# Side-chain changes in a nanobody designed against CheD

The target is the chemotaxis protein CheD from an unclassified Halobaculum: MVATDGAVLVTSGLGSCLGVALYHPTTGVGGLLHAMLPEAADRPGADEKFVVDGIDALVDALAAAGAPPDGLHAKVAGAAQMIEFDLGEDAGSVGERNVAAAEAALADRDIPLVDADTGGARGRSLRFETDTGTLHVSYAGGETIVL

The starting nanobody: QVQLVESGGGLVQAGGSLRLSCAASGRTFSKYNMGWFRQAQGKEREFVATITASGGTPYYTNSVKGRFTISRDDATNTVYLQMNSLKPEDTAIYYCAAGFFLLKDFLQNPRIYAYWGQGTQVTVSS

This is the structural model for those sequences.
Amino acid sequence: MVATDGAVLVTSGLGSCLGVALYHPTTGVGGLLHAMLPEAADRPGADEKFVVDGIDALVDALAAAGAPPDGLHAKVAGAAQMIEFDLGEDAGSVGERNVAAAEAALADRDIPLVDADTGGARGRSLRFETDTGTLHVSYAGGETIVL
Amino acid sequence: QVQLVESGGGLVQAGGSLRLSCAASGRTFSKYNMGWFRQAQGKEREFVATITASGGTPYYTNSVKGRFTISRDDATNTVYLQMNSLKPEDTAIYYCAAGFFLLKDFLQNPRIYAYWGQGTQVTVSS
Repeated sequence: MVATDGAVLVTSGLGSCLGVALYHPTTGVGGLLHAMLPEAADRPGADEKFVVDGIDALVDALAAAGAPPDGLHAKVAGAAQMIEFDLGEDAGSVGERNVAAAEAALADRDIPLVDADTGGARGRSLRFETDTGTLHVSYAGGETIVL
Repeated sequence: QVQLVESGGGLVQAGGSLRLSCAASGRTFSKYNMGWFRQAQGKEREFVATITASGGTPYYTNSVKGRFTISRDDATNTVYLQMNSLKPEDTAIYYCAAGFFLLKDFLQNPRIYAYWGQGTQVTVSS
């Protein structure tokens, strides 16, 4: 979740889930969140399961690792809509809510969103290089883009 | 990773016009929403105008609507602010900013724009 200097963080299986990469450009400290739902709202689960609570926890962990909040930048990816299916409609609604929750939470903390790759109908896997802030997005089927 | 340089500021009589330019270099300009903010002496930086990356849709603060026009040229990586019918109240340092946001609710919030120019002074004399 959090890495110092030179680490590569990976996560896979992002359907309607949202990946949130936070990084501090000058220290090379960064972290990667894989969240499933917008916010806890009395639901049980670790903070990382939720976009809002997960971003809070990630910001705190990055500060403890030497990356103060004032210099953080964000990239997000995921939140696909799987709409050919019953799960697709629910997943699309969850994905849209995850994106909205993330953007609101980041704005509330004055963390600029630098790039994003959200929506669509394809699952994603992420590879985040914390020292450069580079986020690689791989789609089902093998296509890769860089944020 | 994006560098922004403003130009075109100066001294102008009330009722006059100026055209500000913002040259962008570095990463892909066309993906960013581009904005102009201004800061008068002793005041906080305030939103003036933003033009979106997708569709090139302009948004303005109420006090400049009908007088200012924001535009962008992605082929030259340049954003413009045409300022007509200038008033002494328009006197400020004008800043170009680049941001990426998915929701329109954040157009006016300077704290979500990731890249900023150094500013250009506009002075409108009465």

The site spans a helical stretch of CheD (Val99 to Ala107), the following loop (Asp110 to Val114) and strand residues including Asp115 and Ala116. Numbering is sequential along each chain, with no antibody scheme. Changed residues are always the nanobody's, and their contact partners are CheD's.

All structures and outcomes here were computed, and none was measured.

## p.Lys31Arg

Lys31, in CDR1, had no assignable partner because the starting design could not be placed reliably. Judged against that design, the variant's predicted hold was about the same. Its placement stayed uncertain, and lysine was retained.

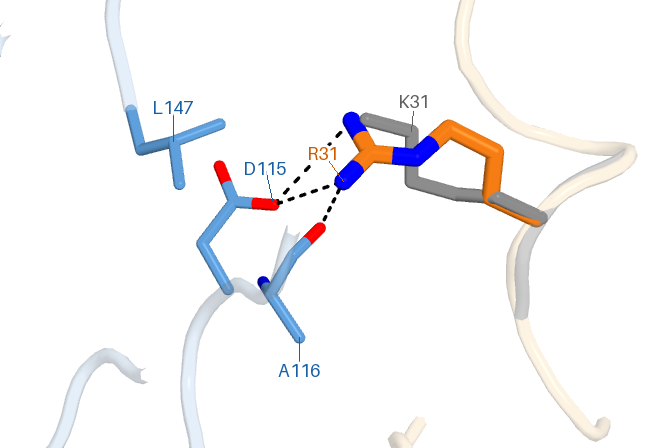
The p.Lys31Arg change near target Asp115 and Ala116, with the old binder overlaid on the new pose (old side chain gray, new orange, target blue). Here and below, any dashes link polar atoms that lie close in one sampled model; a bond that most other predictions lack is treated as absent in the text.

## p.Phe101Tyr + p.Leu102Ile + p.Tyr115Ala

These CDR3 residues also lacked dependable contacts. Benchmarked against the starting design, the variant ranked lower for predicted binding and was dropped. No trustworthy pose emerged to explain why.

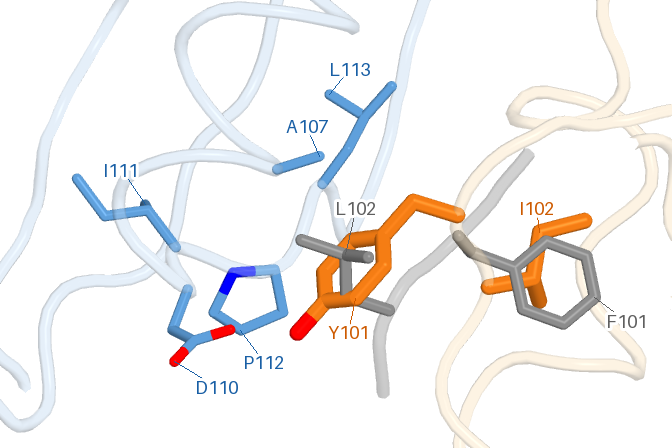
The p.Phe101Tyr and p.Leu102Ile changes near target Ala107 and Asp110 to Leu113, with the old binder overlaid on the new pose.

## p.Tyr32Trp + p.Phe100Ile + p.Tyr115Phe

Tyr32 in CDR1 and Phe100 and Tyr115 in CDR3 had no established partners. In a word, the prediction was better, and this variant became the current lead.

A defined pose appeared: Trp32 rested against target Val114 and Ile100 against Leu113 and Val114, while Phe115 made no lasting contact. Covering this hydrophobic patch plausibly anchored the nanobody, though no single change could be credited.

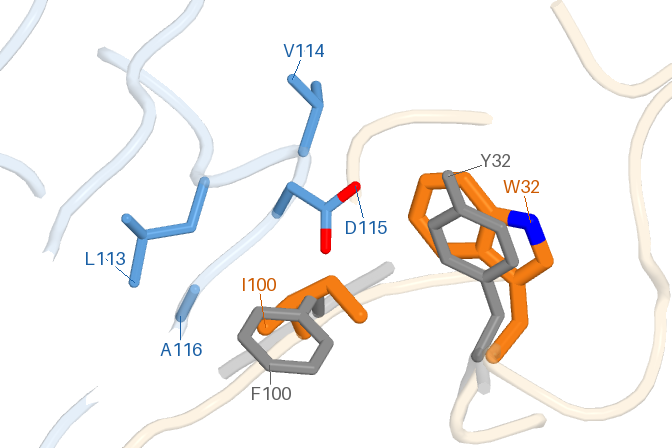
The p.Phe100Ile and p.Tyr32Trp changes beside target Leu113 to Ala116.

## p.Leu103Ile

Leu103, in CDR3, touched target Ala100 and hydrogen-bonded through its backbone to Glu103. The variant's modelled hold was looser than the current lead's, so leucine stayed. Both interactions survived, leaving the decline unexplained, although isoleucine's branch near the backbone may have fitted less comfortably.

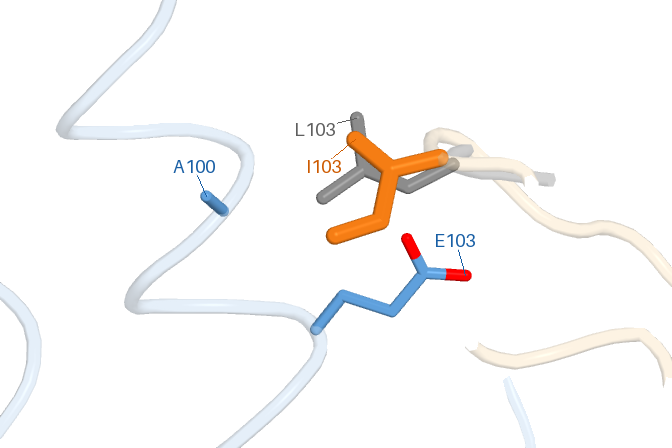
The p.Leu103Ile change beside target Ala100 and Glu103.

## p.Ala114Tyr

Ala114, in CDR3, sat against target Pro112. The variant ranked below the current lead for predicted binding and was set aside. The pose became uncertain, perhaps because a ring needed more room than a methyl group.

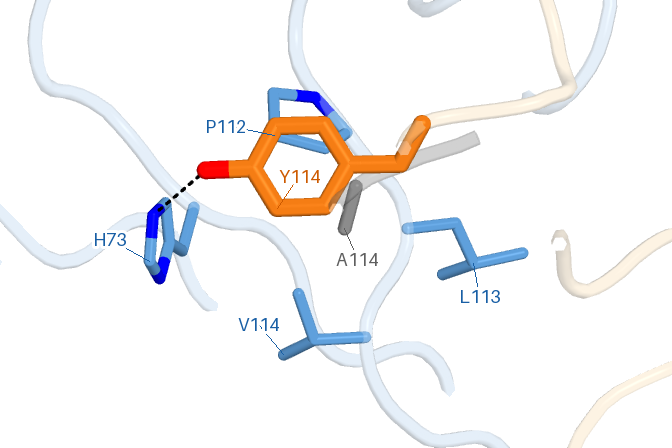
The p.Ala114Tyr change near target His73 and Pro112 to Val114.

## p.Phe101Met + p.Phe106Lys + p.Ala114Gly

Within CDR3, Phe101 grazed target Glu103, Phe106 lay across Glu103, Ala104 and Ala107, and Ala114 met Pro112. The computed verdict was worse, and the current lead stood.

Met101 still grazed Glu103, but Lys106 had no steady partner and Gly114 only brushed Pro112. New contacts from Ile100, Leu103 and Phe115 apparently could not offset the lost packing.

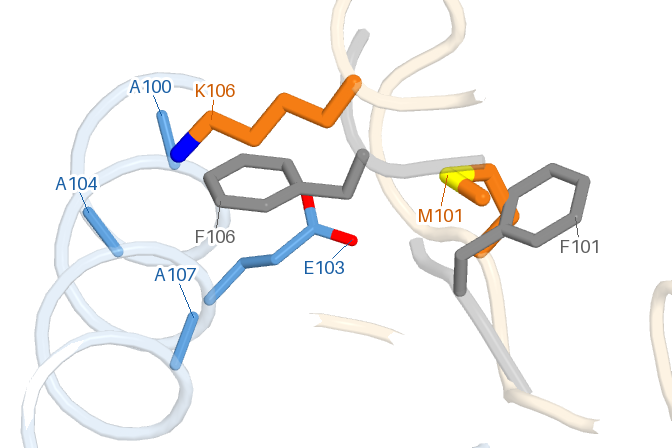
The p.Phe106Lys and p.Phe101Met changes near target Ala100, Glu103, Ala104 and Ala107.

## p.Ala114Trp

The alanine facing target Pro112 was replaced again. Relative to the current lead, the predicted hold was looser, so alanine remained. As with tyrosine, the pose became unreliable, supporting the inference that space here was tight.

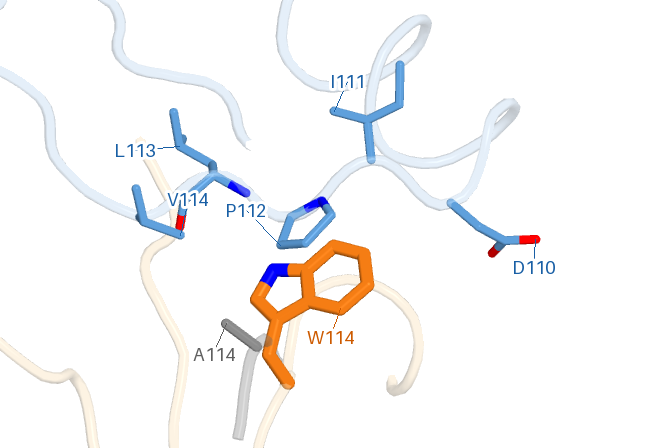
The p.Ala114Trp change beside target Asp110 to Val114.

## p.Ile112Leu

Ile112, in CDR3, touched target Ala107. This variant ranked higher for predicted binding and became the current lead.

Leu112 reached Asp110 as well as Ala107. Elsewhere, Leu103 gained packing against Glu103, and Arg111 lost a hydrogen bond to the Asp108 backbone. Leucine branches farther from the backbone than isoleucine, which probably suited the junction of helix and loop.

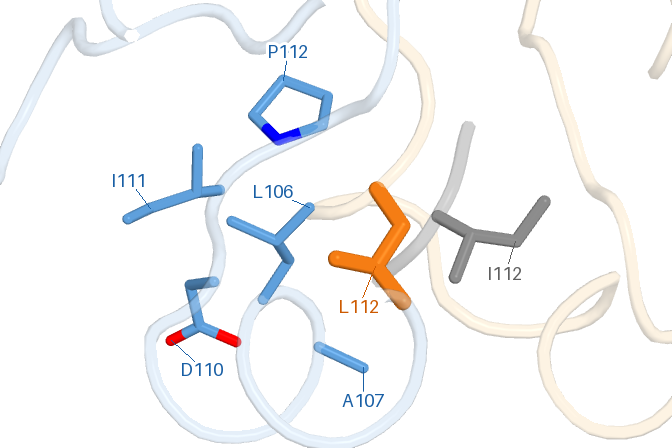
The p.Ile112Leu change beside target Leu106, Ala107 and Asp110 to Pro112.

## p.Trp32Tyr + p.Phe106Tyr + p.Phe115Tyr

Trp32 and, by now, Phe115 leaned on target Val114, while Phe106 covered Glu103, Ala104 and Ala107. The prediction came out worse, and the set was discarded.

Tyr106 kept the helix contacts. However, Tyr32 traded packing for a hydrogen bond to the Val114 backbone, Tyr115 only skimmed that valine, Ile100 lost it, and Ala114 left Pro112. Thinner hydrophobic cover of the loop was a likely cause.

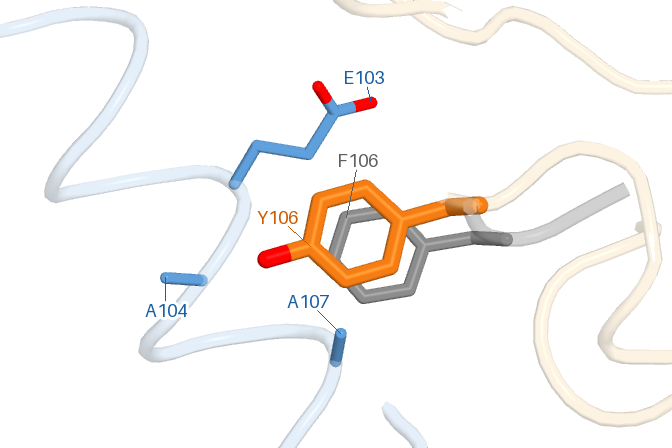
The p.Phe106Tyr change, one of this variant's three, beside target Glu103, Ala104 and Ala107.

## p.Phe106Tyr

Here only Phe106, the ring over target Glu103, Ala104 and Ala107, was changed. The modelled hold was firmer, making this variant the current lead.

Tyr106 touched Glu103 and Ala107, while Leu103 lost its packing against Glu103, so the contacts did not explain the gain. The result did suggest that the previous variant's decline came from position 32, 115 or both.

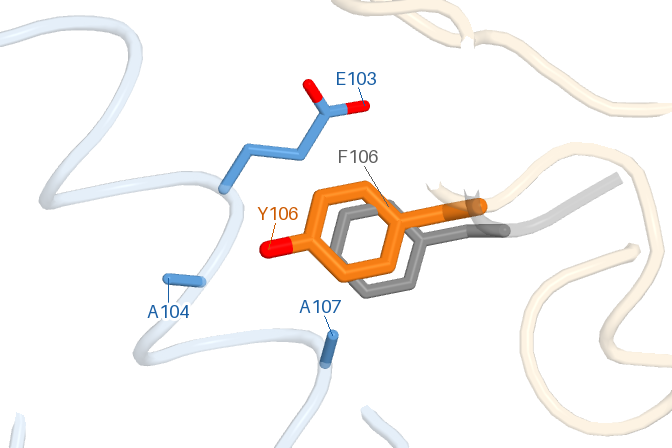
The p.Phe106Tyr change alone, beside target Glu103, Ala104 and Ala107.

## p.Leu102Gly + p.Arg111Asn

In CDR3, Leu102 nestled among target Val99, Glu103, Leu113 and Ala116, its backbone hydrogen-bonded to Glu103. Arg111 formed a salt bridge with Asp110. The variant ranked far below the current lead for predicted binding and was rejected.

Gly102 kept only the backbone bond, and Asn111 touched Asp110 without pairing charges. Leu103 and Ala114 also lost their contacts, although Trp32 and Phe101 gained some. The vacated hydrophobic space and missing salt bridge may both have mattered.

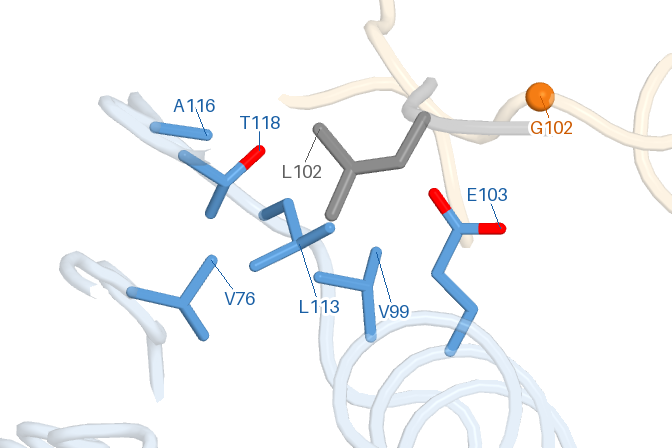
The p.Leu102Gly change near target Val99, Glu103, Leu113 and Ala116.

## p.Leu103Met + p.Arg111Tyr + p.Leu112Ile

Leu103 met target Ala100 and Glu103, Arg111 paired with Asp110, and Leu112 touched Ala107 and Asp110. The computed result was far worse, leaving the current lead in place.

Met103 added packing against Glu103, but Tyr111 could not form the salt bridge and Ile112 no longer reached Asp110. Weaker engagement of that aspartate was a plausible reason.

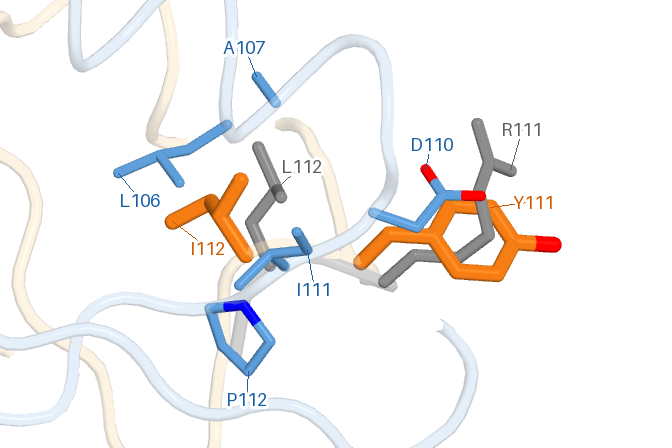
The p.Leu112Ile and p.Arg111Tyr changes beside target Ala107 and Asp110 to Pro112.

## p.Asp105Ser

Asp105, in CDR3, had no persistent target contact. Judged against the current lead, the predicted hold was far looser, so aspartate stayed. Ser105 had no partner either. The contacts offered no explanation, though the aspartate might have helped shape CDR3.

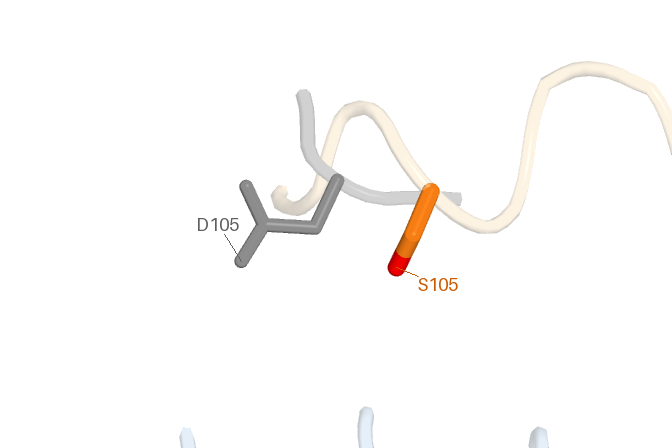
The p.Asp105Ser change, with no target residue close enough to draw.

## p.Leu102Ala + p.Leu103Phe + p.Arg111Asn

Both leucines lay against the target helix, with backbone bonds to Glu103, while Arg111 paired with Asp110. The variant ranked far lower for predicted binding than the current lead and was dropped.

Ala102 kept only its backbone bond, Phe103 touched Ala100 but lost its bond, and Asn111 lacked the salt bridge. Tyr106 left Glu103, and Ala114 shifted from Pro112 to Val114. New hydrogen bonds from Arg27 and Asn109 seemingly could not compensate.

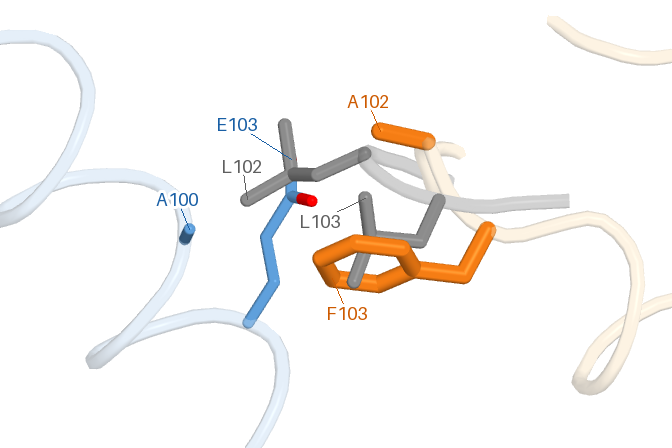
The p.Leu102Ala and p.Leu103Phe changes near target Ala100 and Glu103, with the old binder overlaid on the new pose.

## p.Arg27Met + p.Leu102Phe + p.Tyr106Arg

Arg27, in CDR1, formed a salt bridge with target Asp115. Leu102 spanned Val99, Glu103, Leu113 and Ala116, and Tyr106 covered Glu103 and Ala107. The prediction was far worse, and the current lead remained.

Met27 found no stable partner, Phe102 lost Leu113 and Ala116, and Leu112 lost Asp110. Arg106 kept Ala107 and paired with Asp108, but that salt bridge apparently could not make up for these losses.

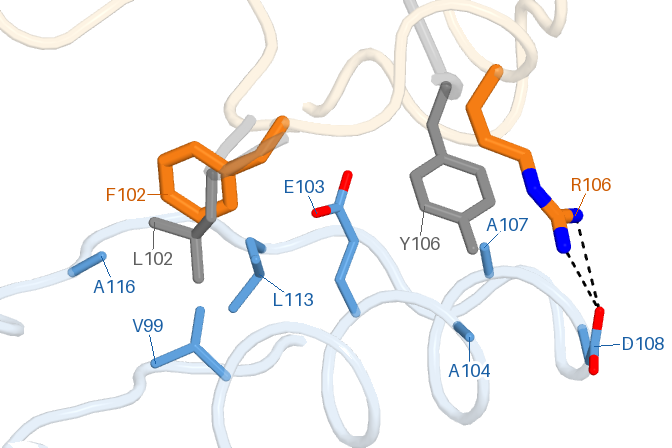
The p.Leu102Phe and p.Tyr106Arg changes near target Val99, Glu103, Ala107, Asp108 and Leu113.

## p.Lys31Glu

Lys31 now formed a salt bridge with target Asp115. The variant's modelled hold was far looser than the current lead's, so lysine was kept. Glu31 placed a negative charge beside the aspartate, most likely turning attraction into repulsion.

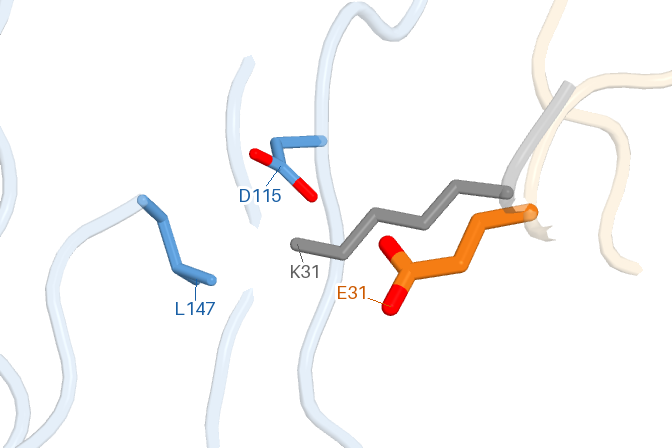
The p.Lys31Glu change near target Asp115 and Leu147.

## p.Arg111Lys + p.Phe115Ile

Arg111 paired with target Asp110, and Phe115 rested on Val114. Benchmarked against the current lead, the variant ranked far lower for predicted binding and was discarded.

Lys111 preserved the salt bridge, but Ile115 made no steady contact. Leu102 lost Leu113 and Ala114 moved from Pro112 to Val114, while Lys31 and Asn109 gained hydrogen bonds. Keeping the charge was not enough, although either change could have been responsible.

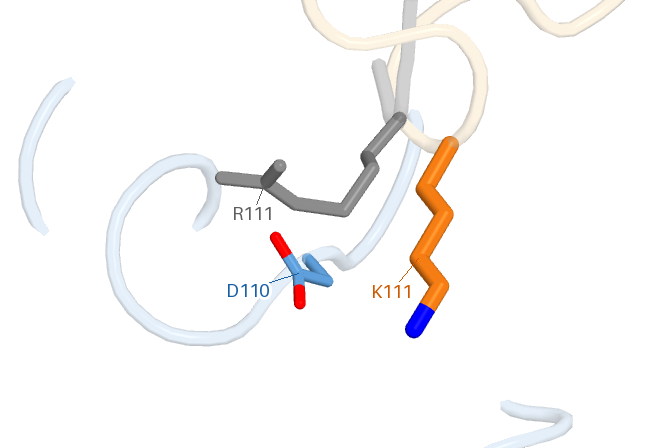
The p.Arg111Lys change beside target Asp110.

## p.Thr28Ser + p.Asn33Asp

Neither Thr28 nor Asn33, both in CDR1, touched the target consistently. In a word, the prediction was better, and both changes were kept. Ser28 and Asp33 also lacked steady partners, so the contacts left the gain unexplained.

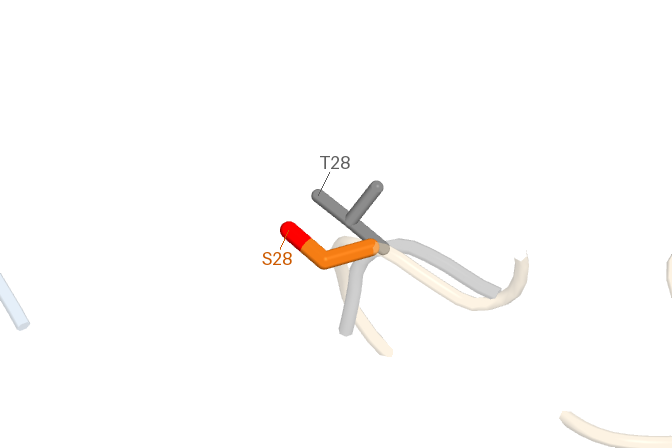
The p.Thr28Ser change, with no target residue close enough to draw.

## The final design

The best design carried p.Thr28Ser + p.Tyr32Trp + p.Asn33Asp + p.Phe100Ile + p.Phe106Tyr + p.Ile112Leu + p.Tyr115Phe. It ranked far above the start for predicted binding, with a confidently modelled interface.

Its sequence: QVQLVESGGGLVQAGGSLRLSCAASGRSFSKWDMGWFRQAQGKEREFVATITASGGTPYYTNSVKGRFTISRDDATNTVYLQMNSLKPEDTAIYYCAAGIFLLKDYLQNPRLYAFWGQGTQVTVSS

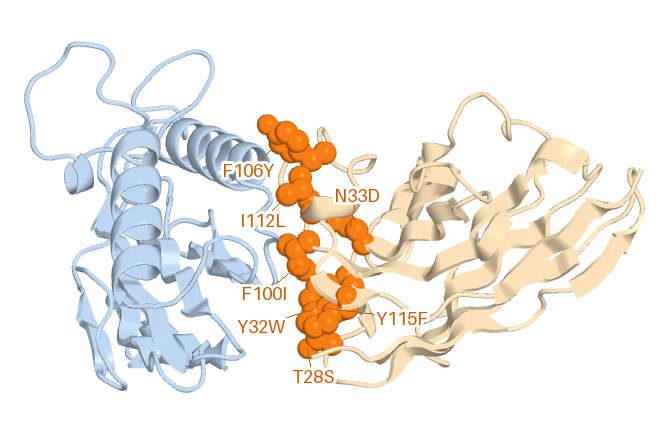
The final complex, with the target pale blue, the binder pale orange and side chains that differ from the start as orange spheres.

## What CheD wants from a binder

The predictions favored a hydrophobic center: nanobody Trp32 and Ile100 over the target's Leu113 and Val114 patch, and Leu102 reaching from Val99 to Leu113. Along the helix, they favored Leu103 at Ala100, backbone bonds from both leucines to Glu103, and Tyr106 over Glu103, Ala104 and Ala107. Leu112 suited Ala107 and Asp110, and small Ala114 suited Pro112. Positive side chains completed the interface, with Lys31 at target Asp115 and Arg111 at Asp110.

The predictions argued against a negative charge at nanobody position 31, isoleucine at 103, large rings at 114 and serine in place of Asp105. Replacing Leu102 or Arg111, or putting a positive charge at 106, also fared poorly, but only ever alongside other changes, so those warnings are less certain.